The target is a DUF1816 domain-containing protein from Cyanophyceae.

Target sequence: MHSTETITEPLELAWWVEIMTVFPRCSYFFGPFMSAEEADRSKAGYIEDLEQEGSQVMFAQVKWCQPPELTIVEHQVFSKG

Starting antibody Fv, numbered sequentially along each chain: VH: QVQLVQSGAEVKKPGESVKVSCKASGYTFTNYFMHWVRQAPGQGLEWMGWIYARQDRTQYNEKFKGRVTITADKSTSTAYMELSSLRSEDTAVYYCARTYSGALYWGQGTTVTVSS VL: DIQMTQSPSSLSASVGDRVTITCKASQNISNFLAWYQQKPGKAPKLLISSYIPSVSGVPSRFSGSGSGTDFTLTISSLQPEDFATYFCQQHKSSPLTFGQGTKVEIK

In silico complex, binder last:
């Protein structure tokens, strides 16, 4: 067993690759990256990794953000009008 | 309180190497990029590279790629910059600086003098 | 690489003056810009950042404006402790780049 980072600081406001999958319905954040270009260069590899695990990627984008967490499970049920 | 405390001044001869340390405290060292930036006497600021210690990622300014090595020791929250094959034009103050929301917070600087 | 160009390179001003320093990026950097103050023999100190609304310990006489390629640092009423060199810095892309600096001197 090795020491892990257990301090719950917020994730950094930085460039991240966000990938949303259809099945399972999840948003994944990969990063942080120092620049949008670095993030863009890494994007295809993350898509490939998720697809090799059996996920279907709906979209991927590079964004400047502070993610709440690295994986967000999207099981939202919206109110219907 | 966030602090970056750098090692003391160095006097070197051309052809030698120098290794400057930067000990971080007051934050989780591995969660932020650490940059190295230098400033020659009377000159502006020149970015040398960064390390992201959690993932052992580095990027170097191409001007210095091949002569600069940036490393980190996670157990001591310390970053290092080593510059090899020193020349007189490498005489400068060397700063470490961490990111916070994209901006830089700086260490006190380490003067490196390269002279015959 | 994104080149950052400051104007002027130096200026002389009196205590109480309004001082304006400009910084121009060679390509659009949106608002990914920071300003630093550096006194002789000291490290740069953060003054203004788009993503830090109020930098601790920085007097309200310092303000920043602009987006895209043209940015301005304003000191509304210059004080004796404000005589220093000021740098802008872009953090949109690597390599990180700095303006050449603006030295503010006492007249």
């Amino acid at each position: 067993m090795h020491s892990t980072e257990t301090i719950t600081e917020p994730l950094e406001l930085a460039w991240w690759v966000e990938i949303m999958t259809v099945f399972p319905r999840c948003s994944y954040f990969f990063g942080p990256f120092m620049s949008a270009e670095e993030a863009d260069r890494s994007k295809a590899g993350y898509i490939e990794d998720l697809e090799q695990e059996g996920s279907q990627v709906m979209f991927a984008q590079v964004k400047w953000c502070q993610p709440p967490e690295l994986t967000i499970v999207e099981h939202q049920v919206f109110s219907k009008g | 309180q966030v602090q970056l405390v750098q090692s003391g001044a160095e006097v070197k001869k051309p052809g030698e190497s120098v290794k400057v340390s930067c000990k971080a405290s007051g934050y989780t060292f591995t969660n932020y990029f650490m940059h190295w930036v230098r400033q020659a006497p009377g000159q502006g600021l020149e970015w040398m590279g960064w390390i992201y210690a959690r993932q052992d990622r580095t990027q170097y300014n191409e001007k210095f790629k091949g002569r600069v090595t940036i490393t980190a020791d996670k157990s001591t929250s310390t970053a290092y910059m080593e510059l090899s094959s020193l020349r007189s034009e490498d005489t400068a103050v060397y700063y470490c600086a961490r990111t916070y929301s994209g901006a830089l917070y700086w260490g006190q600087g380490t003067t490196v003098t390269v002279s015959s | 690489d994104i080149q950052m160009t400051q104007s002027p390179s130096s200026l002389s001003a009196s205590v109480g003056d309004r001082v304006t320093i400009t910084c121009k990026a060679s390509q659009n950097i949106s608002n990914f810009l920071a300003w630093y103050q550096q006194k002789p023999g000291k490290a740069p100190k953060l003054l203004i950042s788009s993503y830090i609304p109020s930098v601790s310990g920085v007097p309200s006489r310092f303000s920043g404006s602009g987006s895209g390629t043209d940015f301005t640092l304003t000191i509304s009423s210059l004080q004796p402790e404000d005589f220093a060199t000021y740098f802008c810095q872009q953090h949109k892309s690597s390599p990180l780049t700095f303006g050449q600096g603006t030295k503010v001197e006492i007249k």

All structures were computed rather than measured, and each shift in binding reflects how a prediction model scored the mutant's interface.

The first mutant changed heavy-chain Trp50 to Phe, heavy-chain Tyr52 to Phe and light-chain Leu96 to Phe. Trp50 had rested against target Met34 and Glu38, Tyr52 against target Pro32, and Leu96 against Met34. Predicted affinity rose, and this mutant became the parent sequence. Phe50 and Phe96 both met Met34, while Phe52 stayed on Pro32. Nonpolar rings plausibly suit this hydrophobic patch, though no single change could be credited.

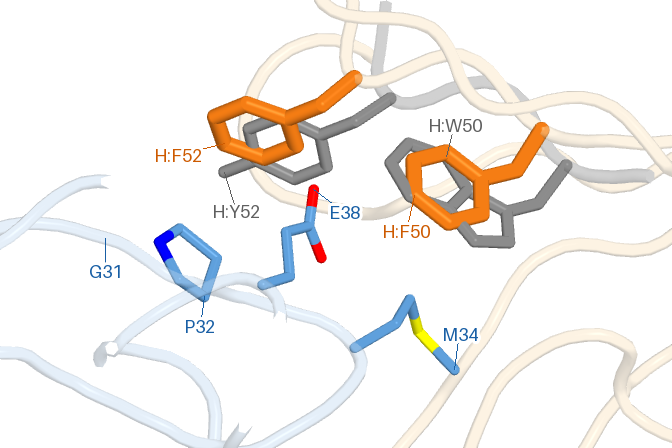
Heavy-chain Trp50 to Phe and Tyr52 to Phe near target Pro32, Met34 and Glu38, with old side chains gray, new ones orange and target residues blue. The close-ups each come from a single predicted structure, whose polar contacts are dashed; only those that persist from model to model count as bonds in the text.

Next came heavy-chain Tyr27 to Ser, heavy-chain Thr99 to Ile and light-chain Tyr51 to Lys. Tyr27 had grazed target Glu9, Thr99 lay against target Met34, and Tyr51 covered target Leu13 and Trp64. The mutant was far inferior by the score and was dropped. The model could not place it reliably, but putting a charge against two hydrophobic side chains may have contributed.

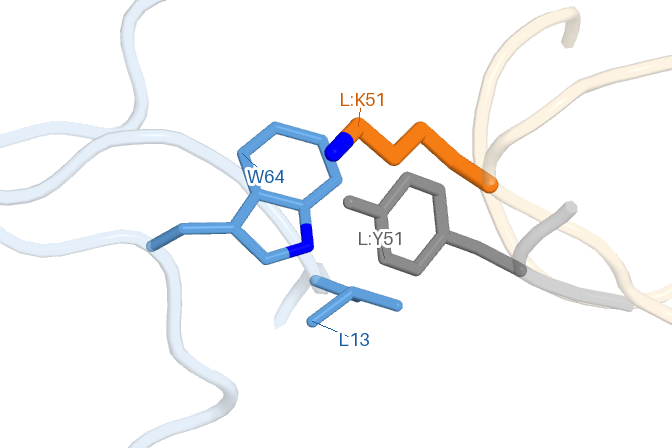
Light-chain Tyr51 to Lys beside target Leu13 and Trp64.

Heavy-chain Gly102, in CDR-H3 and just within reach of target Leu13 and Trp64, was changed to Asn. Predicted affinity fell sharply, so Gly stayed. Asn102 found no stable partner. Heavy-chain Asn31 gained contacts with target Glu9, Leu11 and Glu12, but heavy-chain Arg57 lost its salt bridge to target Glu38 and Thr99 left Met34. A side chain here may distort the loop and shift the whole antibody.

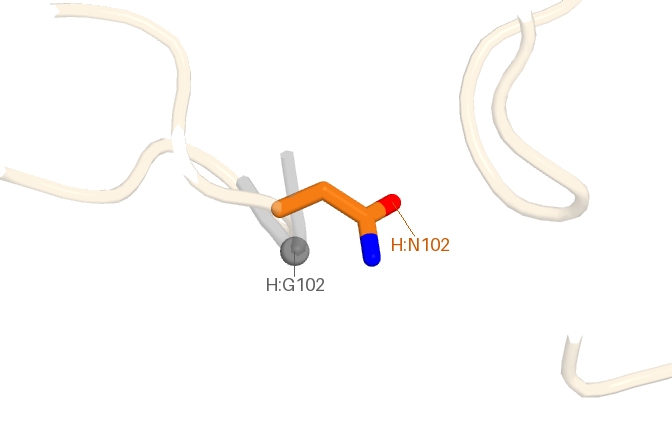
Heavy-chain Gly102 to Asn, with no target residue near enough to draw.

Heavy-chain Arg57 to Val was paired with light-chain His91 to Met. Besides its salt bridge, Arg57 had hydrogen-bonded to the backbone of target Pro32 and leaned on target Phe33, while His91 only brushed target Met34 and Trp64. The pair was expected to hurt binding badly and was discarded. No trustworthy complex emerged, though a short, uncharged Val could hardly replace arginine's polar bonds.

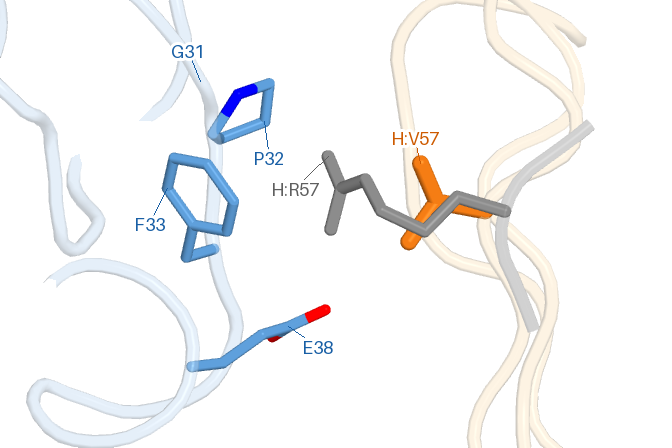
Heavy-chain Arg57 to Val, overlaid on the parent's pose near target Pro32, Phe33 and Glu38.

Another mutant combined heavy-chain Gly102 to Ser, light-chain Phe32 to Leu and light-chain Ser93 to Ala. Gly102 bordered target Leu13 and Trp64, Phe32 sat against target Trp15 and Trp64, and Ser93 skimmed target Ser35 and Glu37. Predicted affinity was much lower, and the parent sequence stood. The pose was uncertain, leaving both the lost aromatic ring and the lost glycine as possible causes.

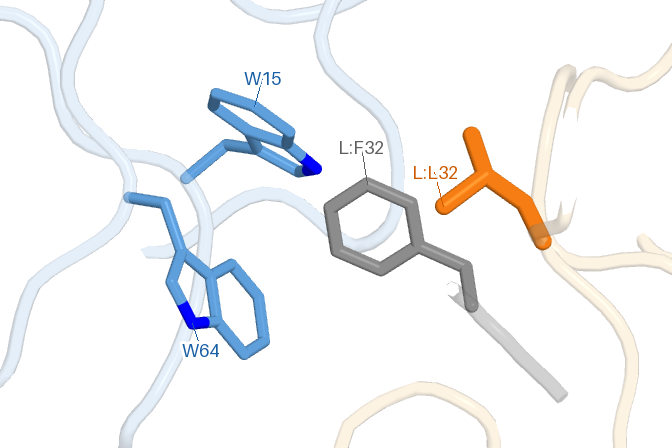
Light-chain Phe32 to Leu beside target Trp15 and Trp64.

Heavy-chain Tyr32, lying against target Glu12, was changed to Asn, along with light-chain Phe32 to Val at the target's tryptophan pair. By the score this was greatly inferior, and neither change was kept. Asn32 hydrogen-bonded to Glu12 and light-chain Phe96 reached target Ser35, but Val32 scarcely met Trp15 and heavy-chain Ser101 left target Leu13. The lost hydrophobic contact may have outweighed the new bond.

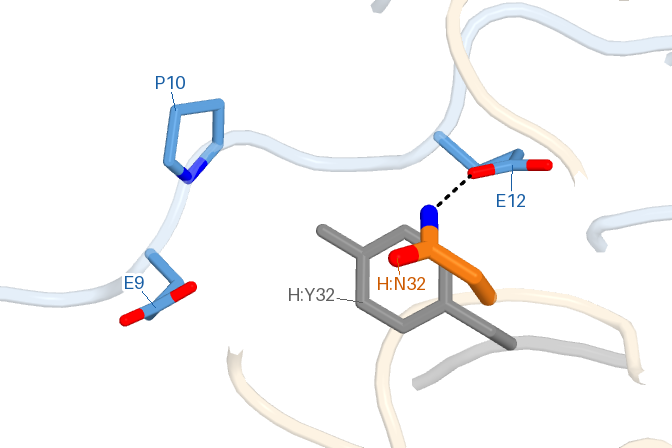
Heavy-chain Tyr32 to Asn near target Glu9, Pro10 and Glu12.

Heavy-chain Asn31 to Gly was then tried with light-chain Phe96 to Trp. Asn31 had lightly touched target Glu9 and Glu12, and Phe96 pressed on target Met34. Predicted affinity dropped steeply, and the mutant was set aside. With no dependable pose, it remained conjecture whether Trp crowded Met34 or Gly loosened CDR-H1.

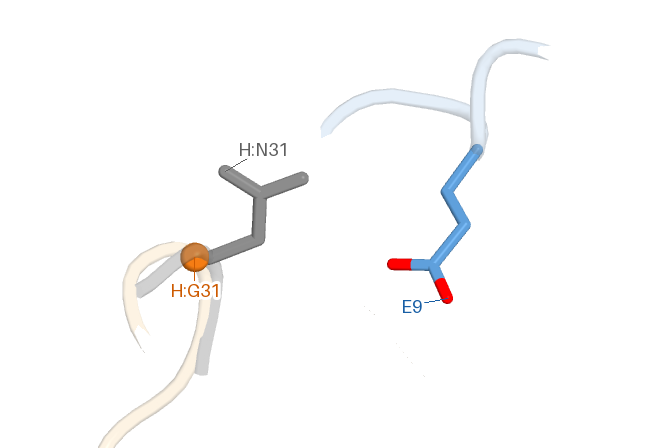
Heavy-chain Asn31 to Gly, overlaid on the parent's pose near target Glu9.

Heavy-chain Tyr32, still resting on target Glu12, was changed alone to His. Predicted affinity was higher, making this the new parent sequence. His32 hydrogen-bonded to Glu12, suggesting that a compact donor suits this acidic stretch. Asn had made the same bond, so its mutant may have suffered mainly from the accompanying light-chain change.

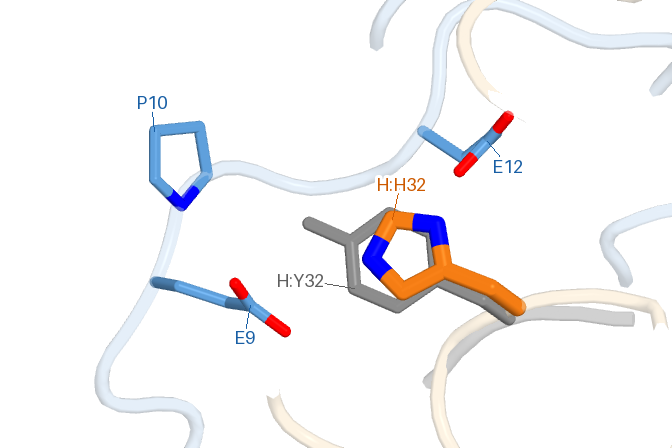
Heavy-chain Tyr32 to His near target Glu9, Pro10 and Glu12.

In CDR-H3, heavy-chain Tyr100 to Asp was combined with heavy-chain Ser101 to Ala. Tyr100 had made only glancing contact with target Glu12, and Ser101 lay against target Leu13. The mutant was superior by the score, and both changes entered the parent sequence. Ala101 kept the Leu13 contact and added a hydrogen bond from its backbone to Glu12, while Asp100 remained peripheral. A methyl group may suit leucine better than a hydroxyl does, but the two changes were not separated.

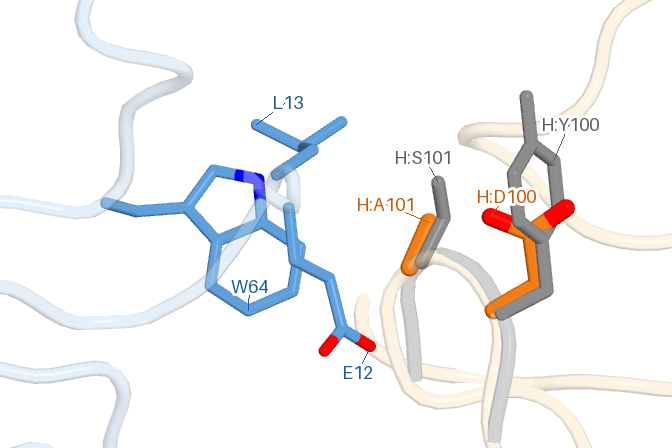
Heavy-chain Tyr100 to Asp and Ser101 to Ala near target Glu12, Leu13 and Trp64.

Heavy-chain His35 and Phe50, both against target Met34, were changed to Tyr and Val respectively. This was expected to hurt considerably, so both reverted. The model settled on no convincing arrangement. Enlarging one wall of the methionine's pocket while shrinking another may have spoiled its shape.

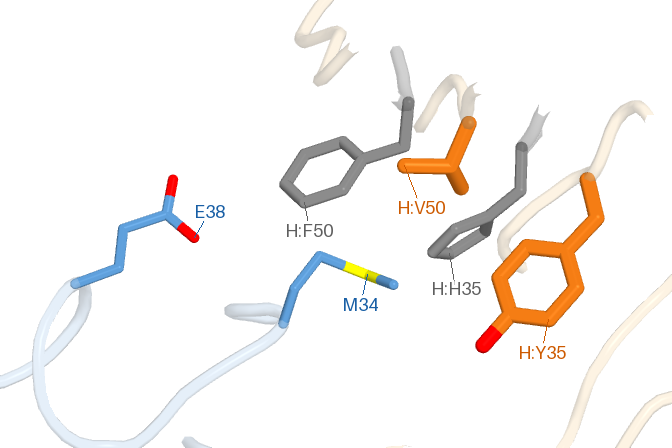
Heavy-chain His35 to Tyr and Phe50 to Val near target Met34 and Glu38.

The following mutant carried heavy-chain Phe33 to Ile, heavy-chain Asp100 back to Tyr and light-chain Phe96 to Pro. Phe33 had spanned target Pro32, Phe33 and Met34, Asp100 grazed target Glu12, and Phe96 met Met34. Predicted affinity fell a long way, and the parent sequence was retained. Ile33 reached only Pro32, while Tyr100 and Pro96 kept their predecessors' contacts. Heavy-chain Asn31 moved from target Glu9 toward Leu11 and Glu12, and heavy-chain Arg57 lost its salt bridge. Removing rings around Met34 probably let the antibody slip.

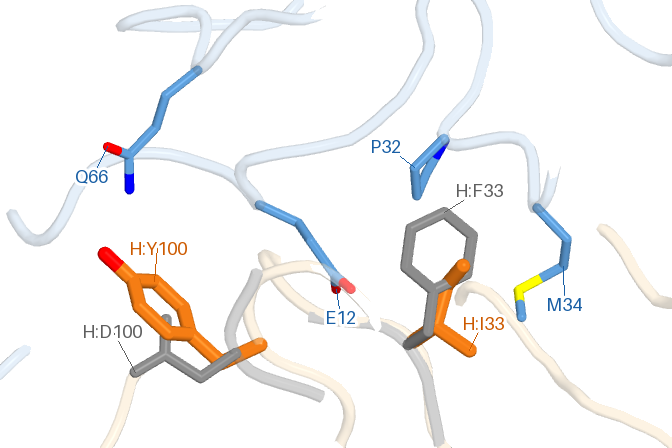
Heavy-chain Phe33 to Ile and Asp100 to Tyr near target Glu12, Pro32 and Met34, with the parent overlaid on the new pose.

Heavy-chain Arg57, which engaged target Pro32, Phe33 and Glu38, was changed alone to Tyr. The mutant proved far inferior by the score, and Arg remained. Tyr57 and heavy-chain Gln59 hydrogen-bonded to Glu38, but the salt bridge and the other Arg57 contacts vanished. Neutral bonds apparently could not substitute for arginine's charge and reach.

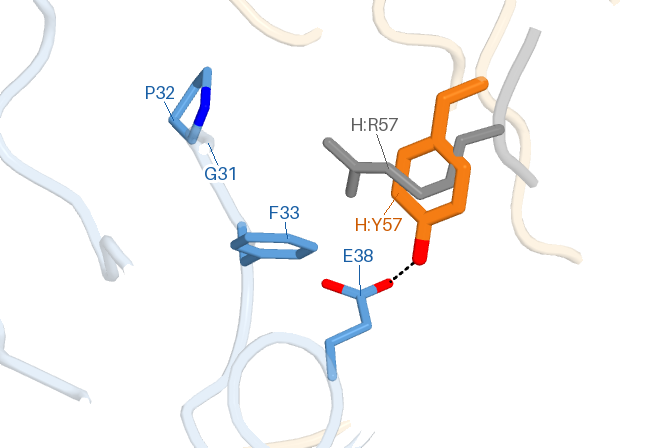
Heavy-chain Arg57 to Tyr near target Pro32, Phe33 and Glu38.

Heavy-chain Phe50, against target Met34, was returned to Trp. Predicted affinity was essentially unchanged, and the parent sequence kept Phe. Trp50 regained contact with target Glu38, while heavy-chain His32 lost a hydrogen bond it had by then formed with target Glu9. Either ring seemed acceptable, hinting that the first mutant's gain came from its other changes.

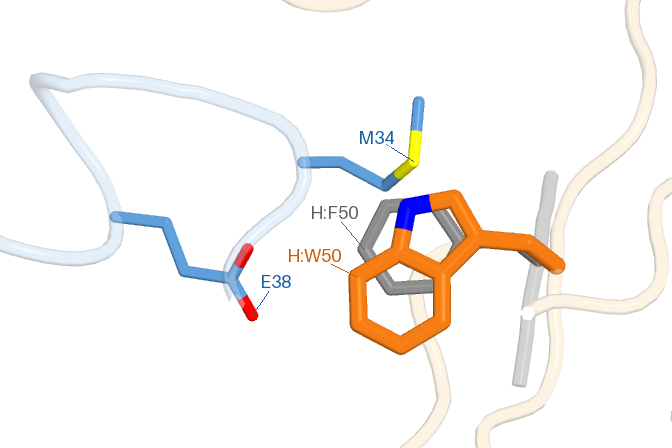
Heavy-chain Phe50 to Trp beside target Met34 and Glu38.

Heavy-chain Phe50 to Asn, Phe52 to Pro and Asp100 to Ser were made together. The rings had covered target Met34 and Pro32, and Asp100 sat at the edge of target Glu12. Predicted affinity was far lower, so nothing was carried forward. The binding mode was unresolved, but stripping both rings from CDR-H2 likely uncovered the hydrophobic patch.

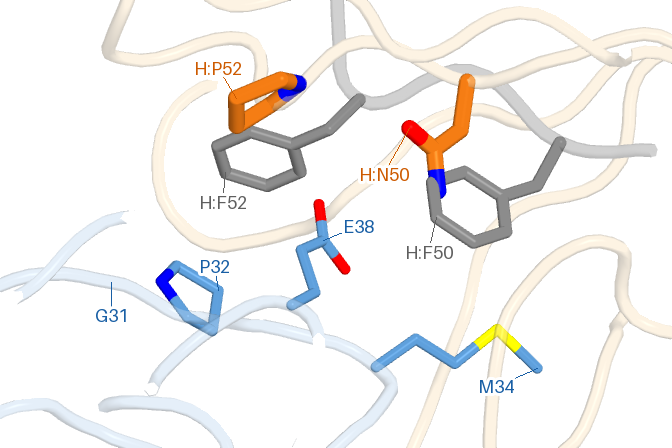
Heavy-chain Phe50 to Asn and Phe52 to Pro near target Pro32, Met34 and Glu38.

Heavy-chain Arg57 to Thr was combined with light-chain Phe32 to Met. Arg57 had held target Pro32, Phe33 and Glu38, and Phe32 adjoined target Trp15 and Trp64. These changes were expected to hurt greatly and were not adopted. Met32 still met both tryptophans, and light-chain His91 settled against Trp64, but Thr57 hardly reached Glu38. Losing arginine was the likelier cause, given the Tyr57 result.

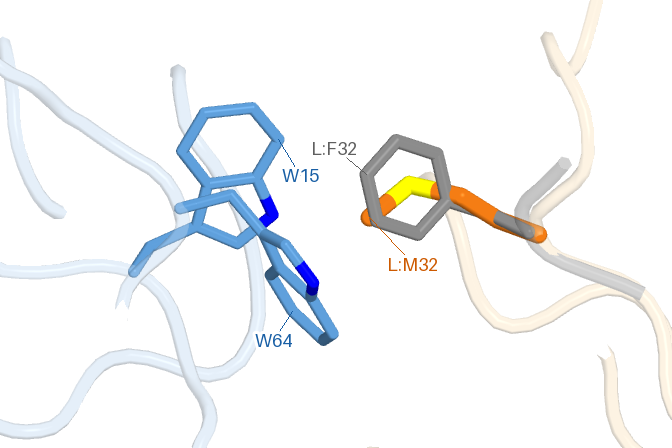
Light-chain Phe32 to Met beside target Trp15 and Trp64.

The best design was the last parent sequence, far superior to the start by the score and with a confidently predicted interface. It carried heavy-chain Tyr32 to His, Trp50 to Phe, Tyr52 to Phe, Tyr100 to Asp and Ser101 to Ala, plus light-chain Leu96 to Phe.

Final sequence: VH: QVQLVQSGAEVKKPGESVKVSCKASGYTFTNHFMHWVRQAPGQGLEWMGFIFARQDRTQYNEKFKGRVTITADKSTSTAYMELSSLRSEDTAVYYCARTDAGALYWGQGTTVTVSS VL: DIQMTQSPSSLSASVGDRVTITCKASQNISNFLAWYQQKPGKAPKLLISSYIPSVSGVPSRFSGSGSGTDFTLTISSLQPEDFATYFCQQHKSSPFTFGQGTKVEIK

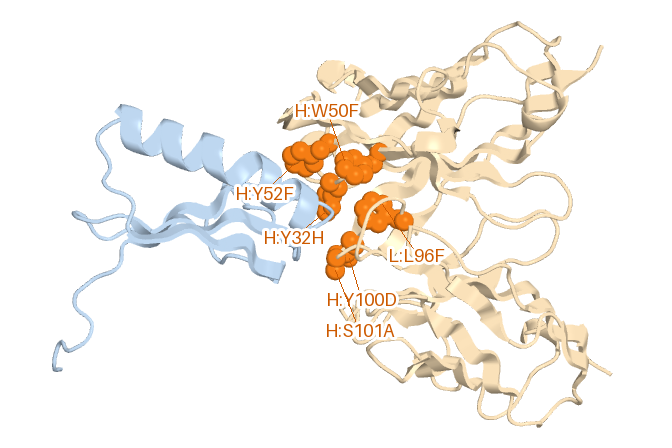
The final complex, with the target pale blue, the antibody pale orange and side chains that differ from the start as orange spheres.

Against this target, the predictions favor an aromatic cradle for its Pro32 to Met34 loop, built from heavy-chain Phe33, His35, Phe52 and either Phe or Trp50, with light-chain Phe96. Beside it, they favor heavy-chain Arg57, which pairs with target Glu38 and binds the loop's backbone. Target Glu9 and Glu12 are best served by hydrogen-bond donors, here heavy-chain Thr28, Asn31, His32, Thr99 and the Ala101 backbone. The hydrophobic patch of target Leu13, Trp15 and Trp64 appears to suit light-chain Phe32 and Tyr51, with small heavy-chain Ala101 alongside.

The predictions argue most directly against replacing heavy-chain Arg57 or Gly102. They also disfavor trading the interface's aromatic rings for small, aliphatic or charged side chains, although that evidence came only from combined changes.